Nanobody edits against a Rotaria importin N-terminal domain protein

The target was an importin N-terminal domain-containing protein from Rotaria, possibly just one domain of it, and the binder was a 118-residue nanobody.

Target sequence: MESSSDLRSMIEQTLTMIITPDQQLIEKGQTQLQALELLDTYALALTEISIDNKRDISIRQLAGVLLRKYVSKHWTKDIENFIEPEVPEQVCR

Starting nanobody: EVQLQESGGGLVQAGGSLRLSCAASGSTFSINLMGWYRQAPGKQREVVAVILRSGNTLYVDSVKGRFTISRDNAKNTVYLQMNSLKPEDTAVYYCNVLFKRNLLDVEWGKGTLVTVSS

Here is the predicted structure of the unmutated complex.
Amino acid sequence: MESSSDLRSMIEQTLTMIITPDQQLIEKGQTQLQALELLDTYALALTEISIDNKRDISIRQLAGVLLRKYVSKHWTKDIENFIEPEVPEQVCR
Amino acid sequence: EVQLQESGGGLVQAGGSLRLSCAASGSTFSINLMGWYRQAPGKQREVVAVILRSGNTLYVDSVKGRFTISRDNAKNTVYLQMNSLKPEDTAVYYCNVLFKRNLLDVEWGKGTLVTVSS
């Protein structure tokens, strides 16, 4: 497994690309973020970035937005695994 | 600087197989992960499979059980074995790399076209 510090640094660099006002960098960053989302440490790294007061506010805010999107995307799946088949996807409102 | 060359695409019938190759040249010993992406007509480029420096592999749900990513470090080459191909797999396939310090050092190549006919 890659170190969590290495993976966090890769995520931070990708977020920097996304907030840069350059369409090519934004597109590359979004595409790279897709690969990083597959990593099992992705949500932990976003959490650590969002609460790190040494980081630029724009980076921390983006990490928070992405963390919320990630949790929302996986919320229905986690509930289905825990209490299937009692409550379908409507529970994640 | 790392340079990537995709190959192995072609026309194949549904249910068939193809093996894609991505040859890397330049310094690759700092690569933490490599991946295959694809872009279908009119759609955004999307990740397909990722292989870590450790050898661990990750896949999007739509290809699990059908696609296998692997690497040959002696040849600096990453492969994508695609089995049980479906028309929905039709796309231009690209490889790419992530470096801990230099995420922007690698440009996308031309890719390799995979067409799956029904």
């Amino acid at each position: 497994m890659e170190s969590s510090s290495d993976l966090r640094s890769m995520i931070e660099q990708t977020l920097t690309m996304i907030i840069t006002p350059d369409q090519q960098l934004i597109e590359k960053g979004q595409t790279q973020l897709q690969a990083l989302e597959l990593l099992d440490t992705y949500a932990l790294a976003l959490t650590e970035i969002s609460i790190d007061n040494k980081r630029d506010i724009s980076i921390r805010q983006l990490a928070g937005v992405l963390l919320r999107k990630y949790v929302s995307k996986h919320w229905t799946k986690d509930i289905e695994n825990f209490i299937e088949p009692e409550v379908p996807e409507q529970v994640c409102r | 600087e790392v340079q990537l060359q995709e190959s192995g695409g072609g026309l194949v019938q549904a249910g068939g197989s193809l093996r894609l190759s991505c040859a890397a040249s330049g310094s690759t010993f700092s690569i933490n992960l490599m991946g295959w992406y694809r872009q279908a007509p009119g759609k955004q480029r999307e990740v397909v499979a990722v292989i870590l420096r450790s050898g661990n592999t990750l896949y999007v749900d739509s290809v699990k059980g059908r696609f296998t990513i692997s690497r040959d470090n002696a040849k600096n080459t990453v492969y994508l074995q695609m089995n049980s191909l479906k028309p929905e797999d039709t796309a231009v396939y690209y490889c790419n790399v992530l470096f801990k310090r230099n995420l922007l050092d690698v440009e996308w190549g031309k890719g390799t076209l995979v067409t799956v006919s029904s």

The site was mostly helical, spanning the target's M1 to L39 with K77 alongside. It combined greasy side chains (M10, M17, L25, A35, L36, L38, L39) with polar and charged ones (E2, D6, Q13, K28, T31, Q32, Q34). Every structure and effect on binding came from computational prediction, not measurement. Nanobody numbering is sequential, and edited positions are always the nanobody's. Each variant was built on and compared with the reference, the best design up to that point.

Binding under S30->G, S54->R and N56->T was predicted to improve, and this variant became the reference. In CDR2, R54 kept serine's hydrogen bond to the backbone of the target's E2 and added packing against M1 and E2, while T56 made a new hydrogen bond to E2. CDR1 position 30 had no steady contact either way. A fuller grip on the target's N-terminus plausibly outweighed the loss of the salt bridge from the nanobody's K100 to the target's D6.

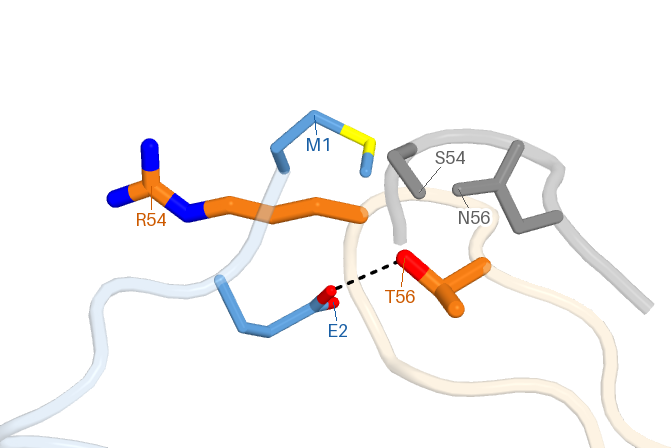
S54->R and N56->T beside the target's M1 and E2, with old side chains gray, new ones orange and target residues blue. Each close-up shows one of several predicted models, with close polar atoms joined by dashes; the description keeps to bonds found in a majority of the models.

In silico, affinity with V50->M and L58->F fell far below the reference's. These CDR2 residues had rested on a hydrophobic patch of the target, V50 on A35 and L58 on L38 and L39. The variant could not be placed reliably, so crowding by the larger side chains was only a guess.

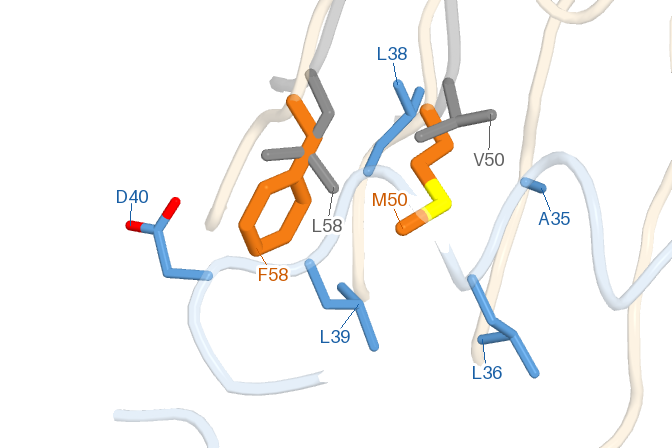
L58->F and V50->M with the target's A35, L36, L38, L39 and D40.

What N32->G and L33->P produced was tighter predicted binding, and both CDR1 edits were kept. Glycine gave up asparagine's packing on the target's M10, and proline only grazed M10 where leucine had lain against A35. Meanwhile F99 in CDR3 settled onto the target's M10, Q13 and Q32, suggesting that a slimmer CDR1 made room for the aromatic ring.

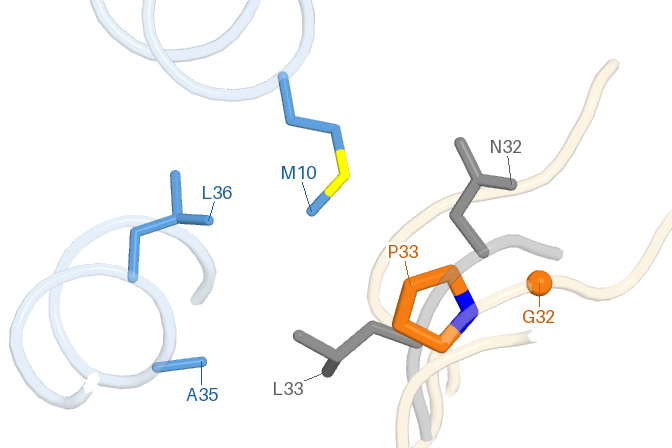
L33->P and N32->G with the target's M10, A35 and L36.

Predicted binding under L58->V, Y59->A and F99->L was severely impaired. V58 retained the target's L38 but lost L39, and A59 lost tyrosine's faint touch on L38. L99 traded the ring's packing on the target's M10, Q13, Q32 and L36 for M17 and a hydrogen bond to the Q32 backbone. Smaller side chains apparently covered these surfaces less well.

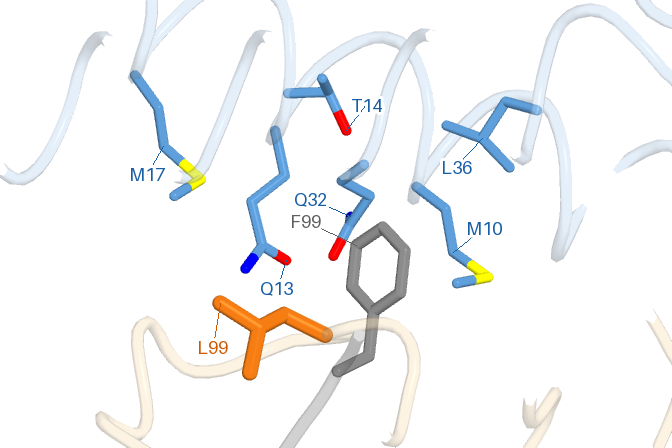
F99->L with the target's M10, Q13, T14, M17, Q32 and L36.

The L52->P, L58->T variant's computed affinity declined sharply. P52 in CDR2 only brushed the target's E2, where leucine had packed, and the shorter, more polar T58 lost L39 and scarcely reached L38. The framework loosened too, with Y37 and R45 losing hydrogen bonds to the target's backbone at T31 and Q34, respectively.

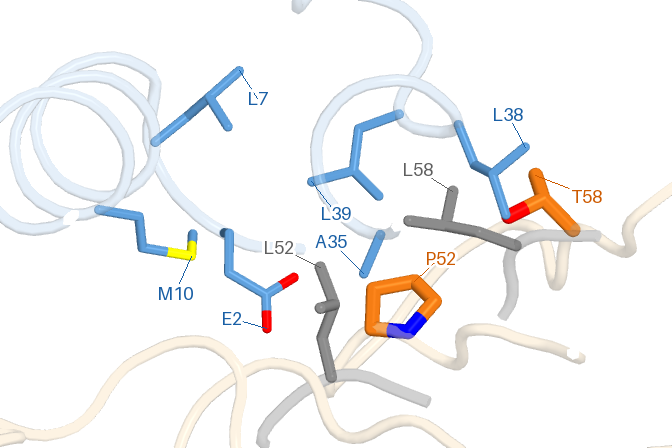
L58->T and L52->P with the target's E2, L7, M10, A35, L38 and L39.

V50->G, G55->N and L104->I produced far weaker modelled binding. In the reference, V50 covered the target's A35, G55 lay just beside E2, and L104 in CDR3 leaned on L25 and K28. Glycine removed the side chain that met A35, but with no dependable complex the cause stayed uncertain.

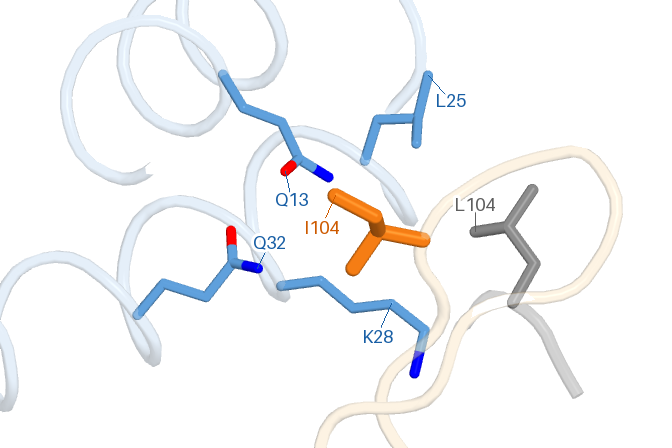
L104->I, laid onto the reference pose, with the target's Q13, L25, K28 and Q32.

Binding under L52->Y, G55->A and F99->A was predicted to suffer greatly. The edits added bulk near the target's E2 and removed the ring that had spanned M10, Q13, Q32 and L36. Either could have mattered, as no credible binding arrangement emerged.

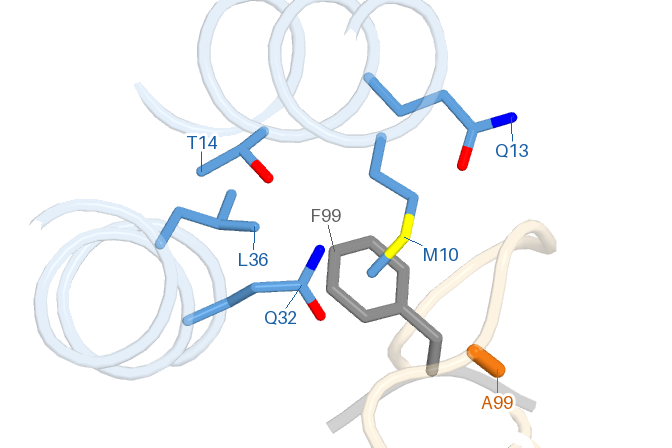
F99->A with the target's M10, Q13, T14, Q32 and L36.

In silico, affinity with L52->P and F99->D dropped far below the reference's. P52 left the target's E2, and D99 kept only glancing contact with Q13 and Q32. A small carboxylate was presumably a poor substitute for a ring against the target's nonpolar M10 and L36.

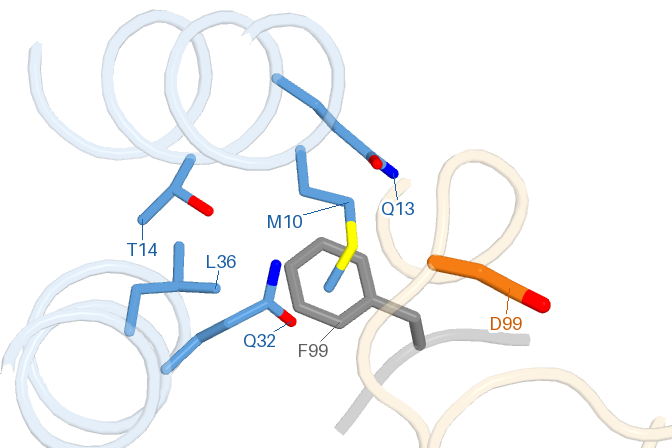
F99->D with the target's M10, Q13, T14, Q32 and L36.

What V50->P, T56->N and F99->S produced was much weaker predicted binding. They replaced the valine on the target's A35, the threonine bonded to E2 and the ring on M10 and L36. Proline also tends to disrupt a strand, but the variant's placement was too uncertain to separate these explanations.

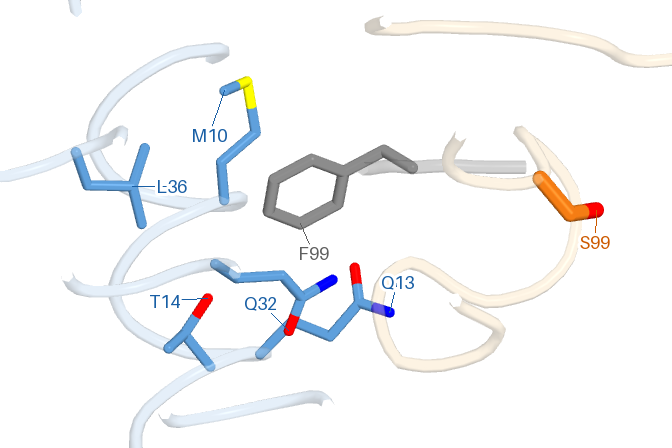
F99->S, laid onto the reference pose, with the target's M10, Q13, T14, Q32 and L36.

Modelled binding under K100->E and L104->Q was improved, and this CDR3 pair joined the reference. K100 had no steady partner by then, and E100 only skimmed the target's Q13. Q104 packed on the target's M17 and L25, where leucine had met L25 and K28. The nanobody's N96 and V97 gained hydrogen bonds to K28, and its L52 reached M10. The benefit seemed to come from a resettled loop, with neither edit separable from the other.

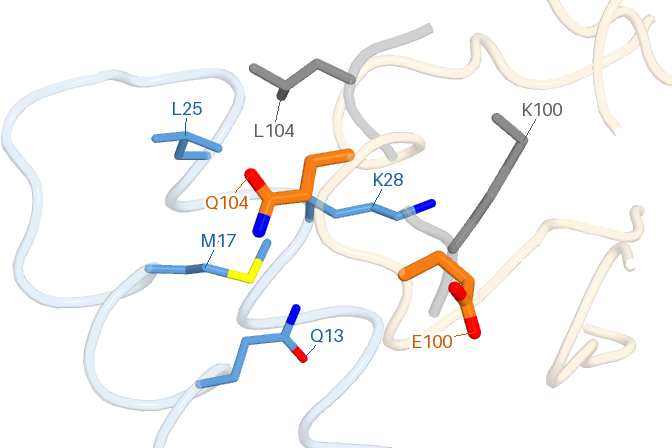
L104->Q and K100->E with the target's Q13, M17, L25 and K28.

Computed affinity with N96->W, L98->Y and R101->S, all in CDR3, declined steeply. W96 packed on the target's A35 instead of bonding to K28, Y98 stayed on Q32 and added hydrogen bonds to Q13 and Q32, and S101 lost a marginal contact with Q13. The nanobody's L52 and F99 both came off the target's M10, so the bulky rings may have displaced more useful contacts than they made.

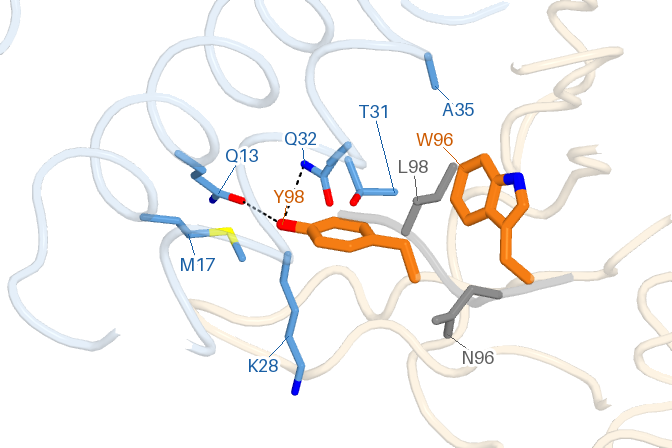
L98->Y and N96->W with the target's Q13, M17, K28, T31, Q32 and A35.

L52->Y and L98->I produced far weaker binding in the model. Y52 still packed on the target's E2 and M10, and I98 on Q32, so local contacts did not explain the result. The visible loss was at the nanobody's Y37, which let go of the target's T31 and Q34.

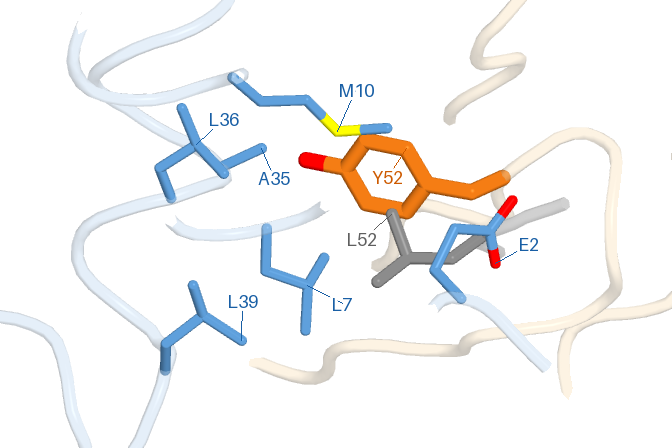
L52->Y with the target's E2, L7, M10, A35, L36 and L39.

Predicted binding under R53->F, R54->H and V106->F was heavily impaired. Both CDR2 positions kept their bonds to the target's E2 backbone, while F53 added packing on D6 and M10 and H54 bonded to the M1 backbone. F106 in CDR3 spread over the target's Q24, L25 and K28, where valine had only grazed K28. However, the nanobody shifted, and its Y37 and V47 lost packing on the target's Q34 and L38, respectively, probably a poor exchange.

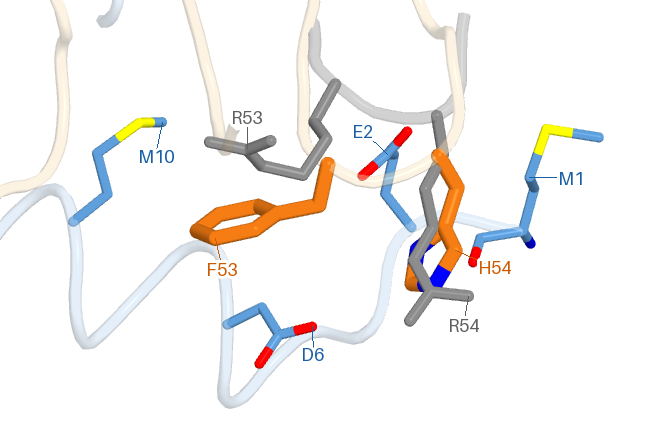
R54->H and R53->F with the target's M1, E2, D6 and M10.

In silico, the R54->S, E100->Q variant's affinity fell a long way. Serine lost arginine's packing on the target's M1 and E2 and its backbone hydrogen bond, while Q100 gained a bond to the Q13 backbone. This reversal supported a role for R54, although the second edit prevented a clean attribution.

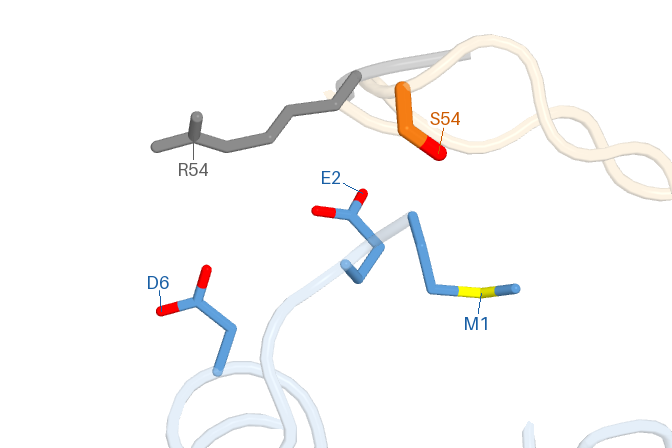
R54->S with the target's M1, E2 and D6.

What F99->D, R101->K and E107->Q produced was weaker predicted binding. D99 kept the bond to the target's Q32 backbone, touched M17 and formed a salt bridge with K28, but abandoned the ring's packing on M10, Q32, A35 and L36. K101 remained marginal at the target's Q13, and Q107 lost a light touch on Q24. The salt bridge may have softened this decline, which was milder than with the earlier aspartate variant.

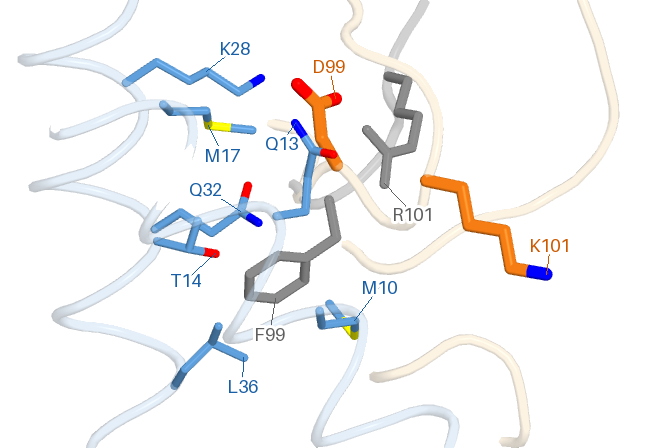
F99->D and R101->K with the target's M10, Q13, T14, M17, K28, Q32 and L36.

Binding under R54->K, Y59->K and L98->I was predicted to be badly impaired. K54 retained arginine's contacts and added a backbone hydrogen bond with the target's M1 and a salt bridge to D6. K59, like tyrosine, hardly met the target's L38, and I98 added K28 to its packing on Q32. Yet the nanobody's Y37, R45 and V47 all lost contacts with the target's Q34, which apparently mattered more.

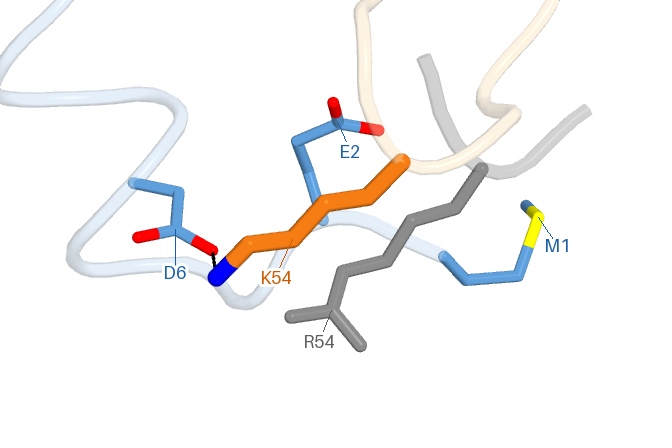
R54->K with the target's M1, E2 and D6.

Modelled affinity with R53->I, R54->N and F99->V was far below the reference's. I53 kept the bond to the target's E2 backbone and added packing there, but N54 lost M1 and only brushed E2. V99 held the target's M10 without Q32, A35 or L36. The shorter side chains at 54 and 99 probably lacked the necessary reach.

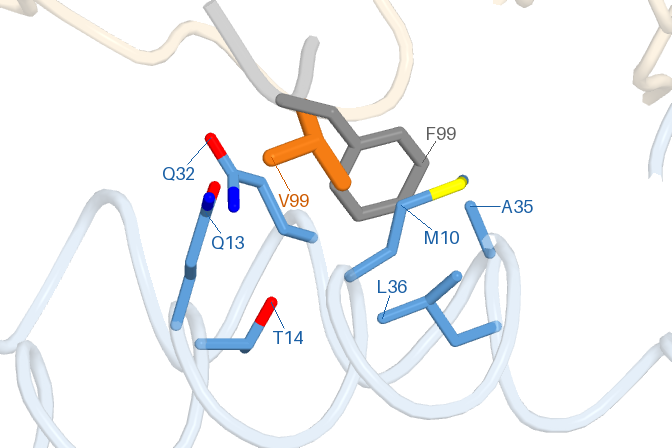
F99->V with the target's M10, Q13, T14, Q32, A35 and L36.

R54->K, L98->I and F99->L produced much weaker computed binding. K54 again added bonds to the target's M1 and D6, and I98 stayed on Q32, but L99 had no lasting contact. The framework's hold on the target's Q34 also weakened, as in the other variant pairing K54 with I98.

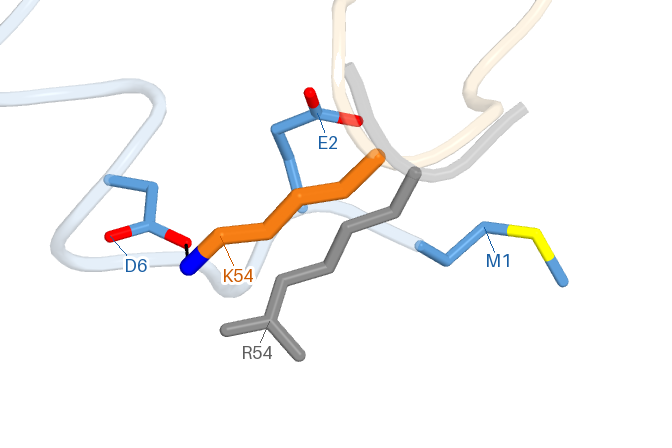
R54->K beside the target's M1, E2 and D6.

Predicted binding under T56->S and L58->V was greatly impaired. S56 lost threonine's hydrogen bond to the target's E2, although V58 still packed on L38 and L39. The nanobody's Y37, L52 and N96 lost contacts with the target's Q34, M10 and K28, respectively, suggesting that even conservative trimming of CDR2 could unsettle the wider interface.

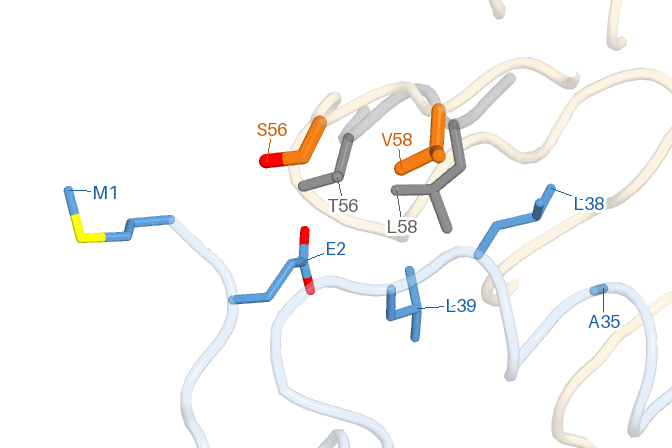
L58->V and T56->S with the target's M1, E2, A35, L38 and L39.

The best design carried S30->G, N32->G, L33->P, S54->R, N56->T, K100->E and L104->Q. It was predicted to bind far better than the start, with a confidently modelled interface.

Best design: EVQLQESGGGLVQAGGSLRLSCAASGSTFGIGPMGWYRQAPGKQREVVAVILRRGTTLYVDSVKGRFTISRDNAKNTVYLQMNSLKPEDTAVYYCNVLFERNLQDVEWGKGTLVTVSS

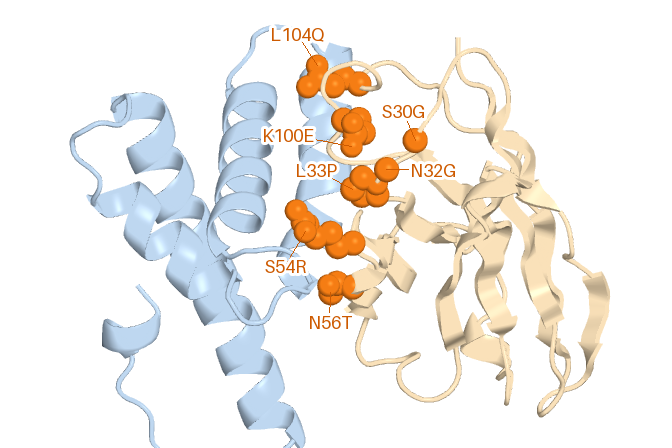
The whole final complex, with the target pale blue, the nanobody pale orange and side chains that differ from the start as orange spheres.

Because edits always came in groups, the preferences for single positions were inferences. The predictions favored an aromatic F99 across the target's M10, Q32, A35 and L36, accompanied by small CDR1 residues at 32 and 33. They favored aliphatic side chains of the original size, with V50 on the target's A35, L58 on L38 and L39, L52 on E2 and M10, and L98 on Q32. Polar contacts suited the edges: a long R54 and hydrogen-bonding T56 at the target's N-terminus, N96 and the residue after it bonded to K28, and Q104 beside M17 and L25. The nanobody's D61 also paired with the target's K77, though it was never varied.

The predictions also favored preserving the framework's seat, with Y37, R45, V47 and W108 against the target's T31, Q34 and L38. Y37 lost its packing on Q34 in nearly every poorer variant that could be placed. They argued against shrinking F99, resizing V50 or L58, putting proline into CDR2, and adding rings or salt bridges at the expense of that seat.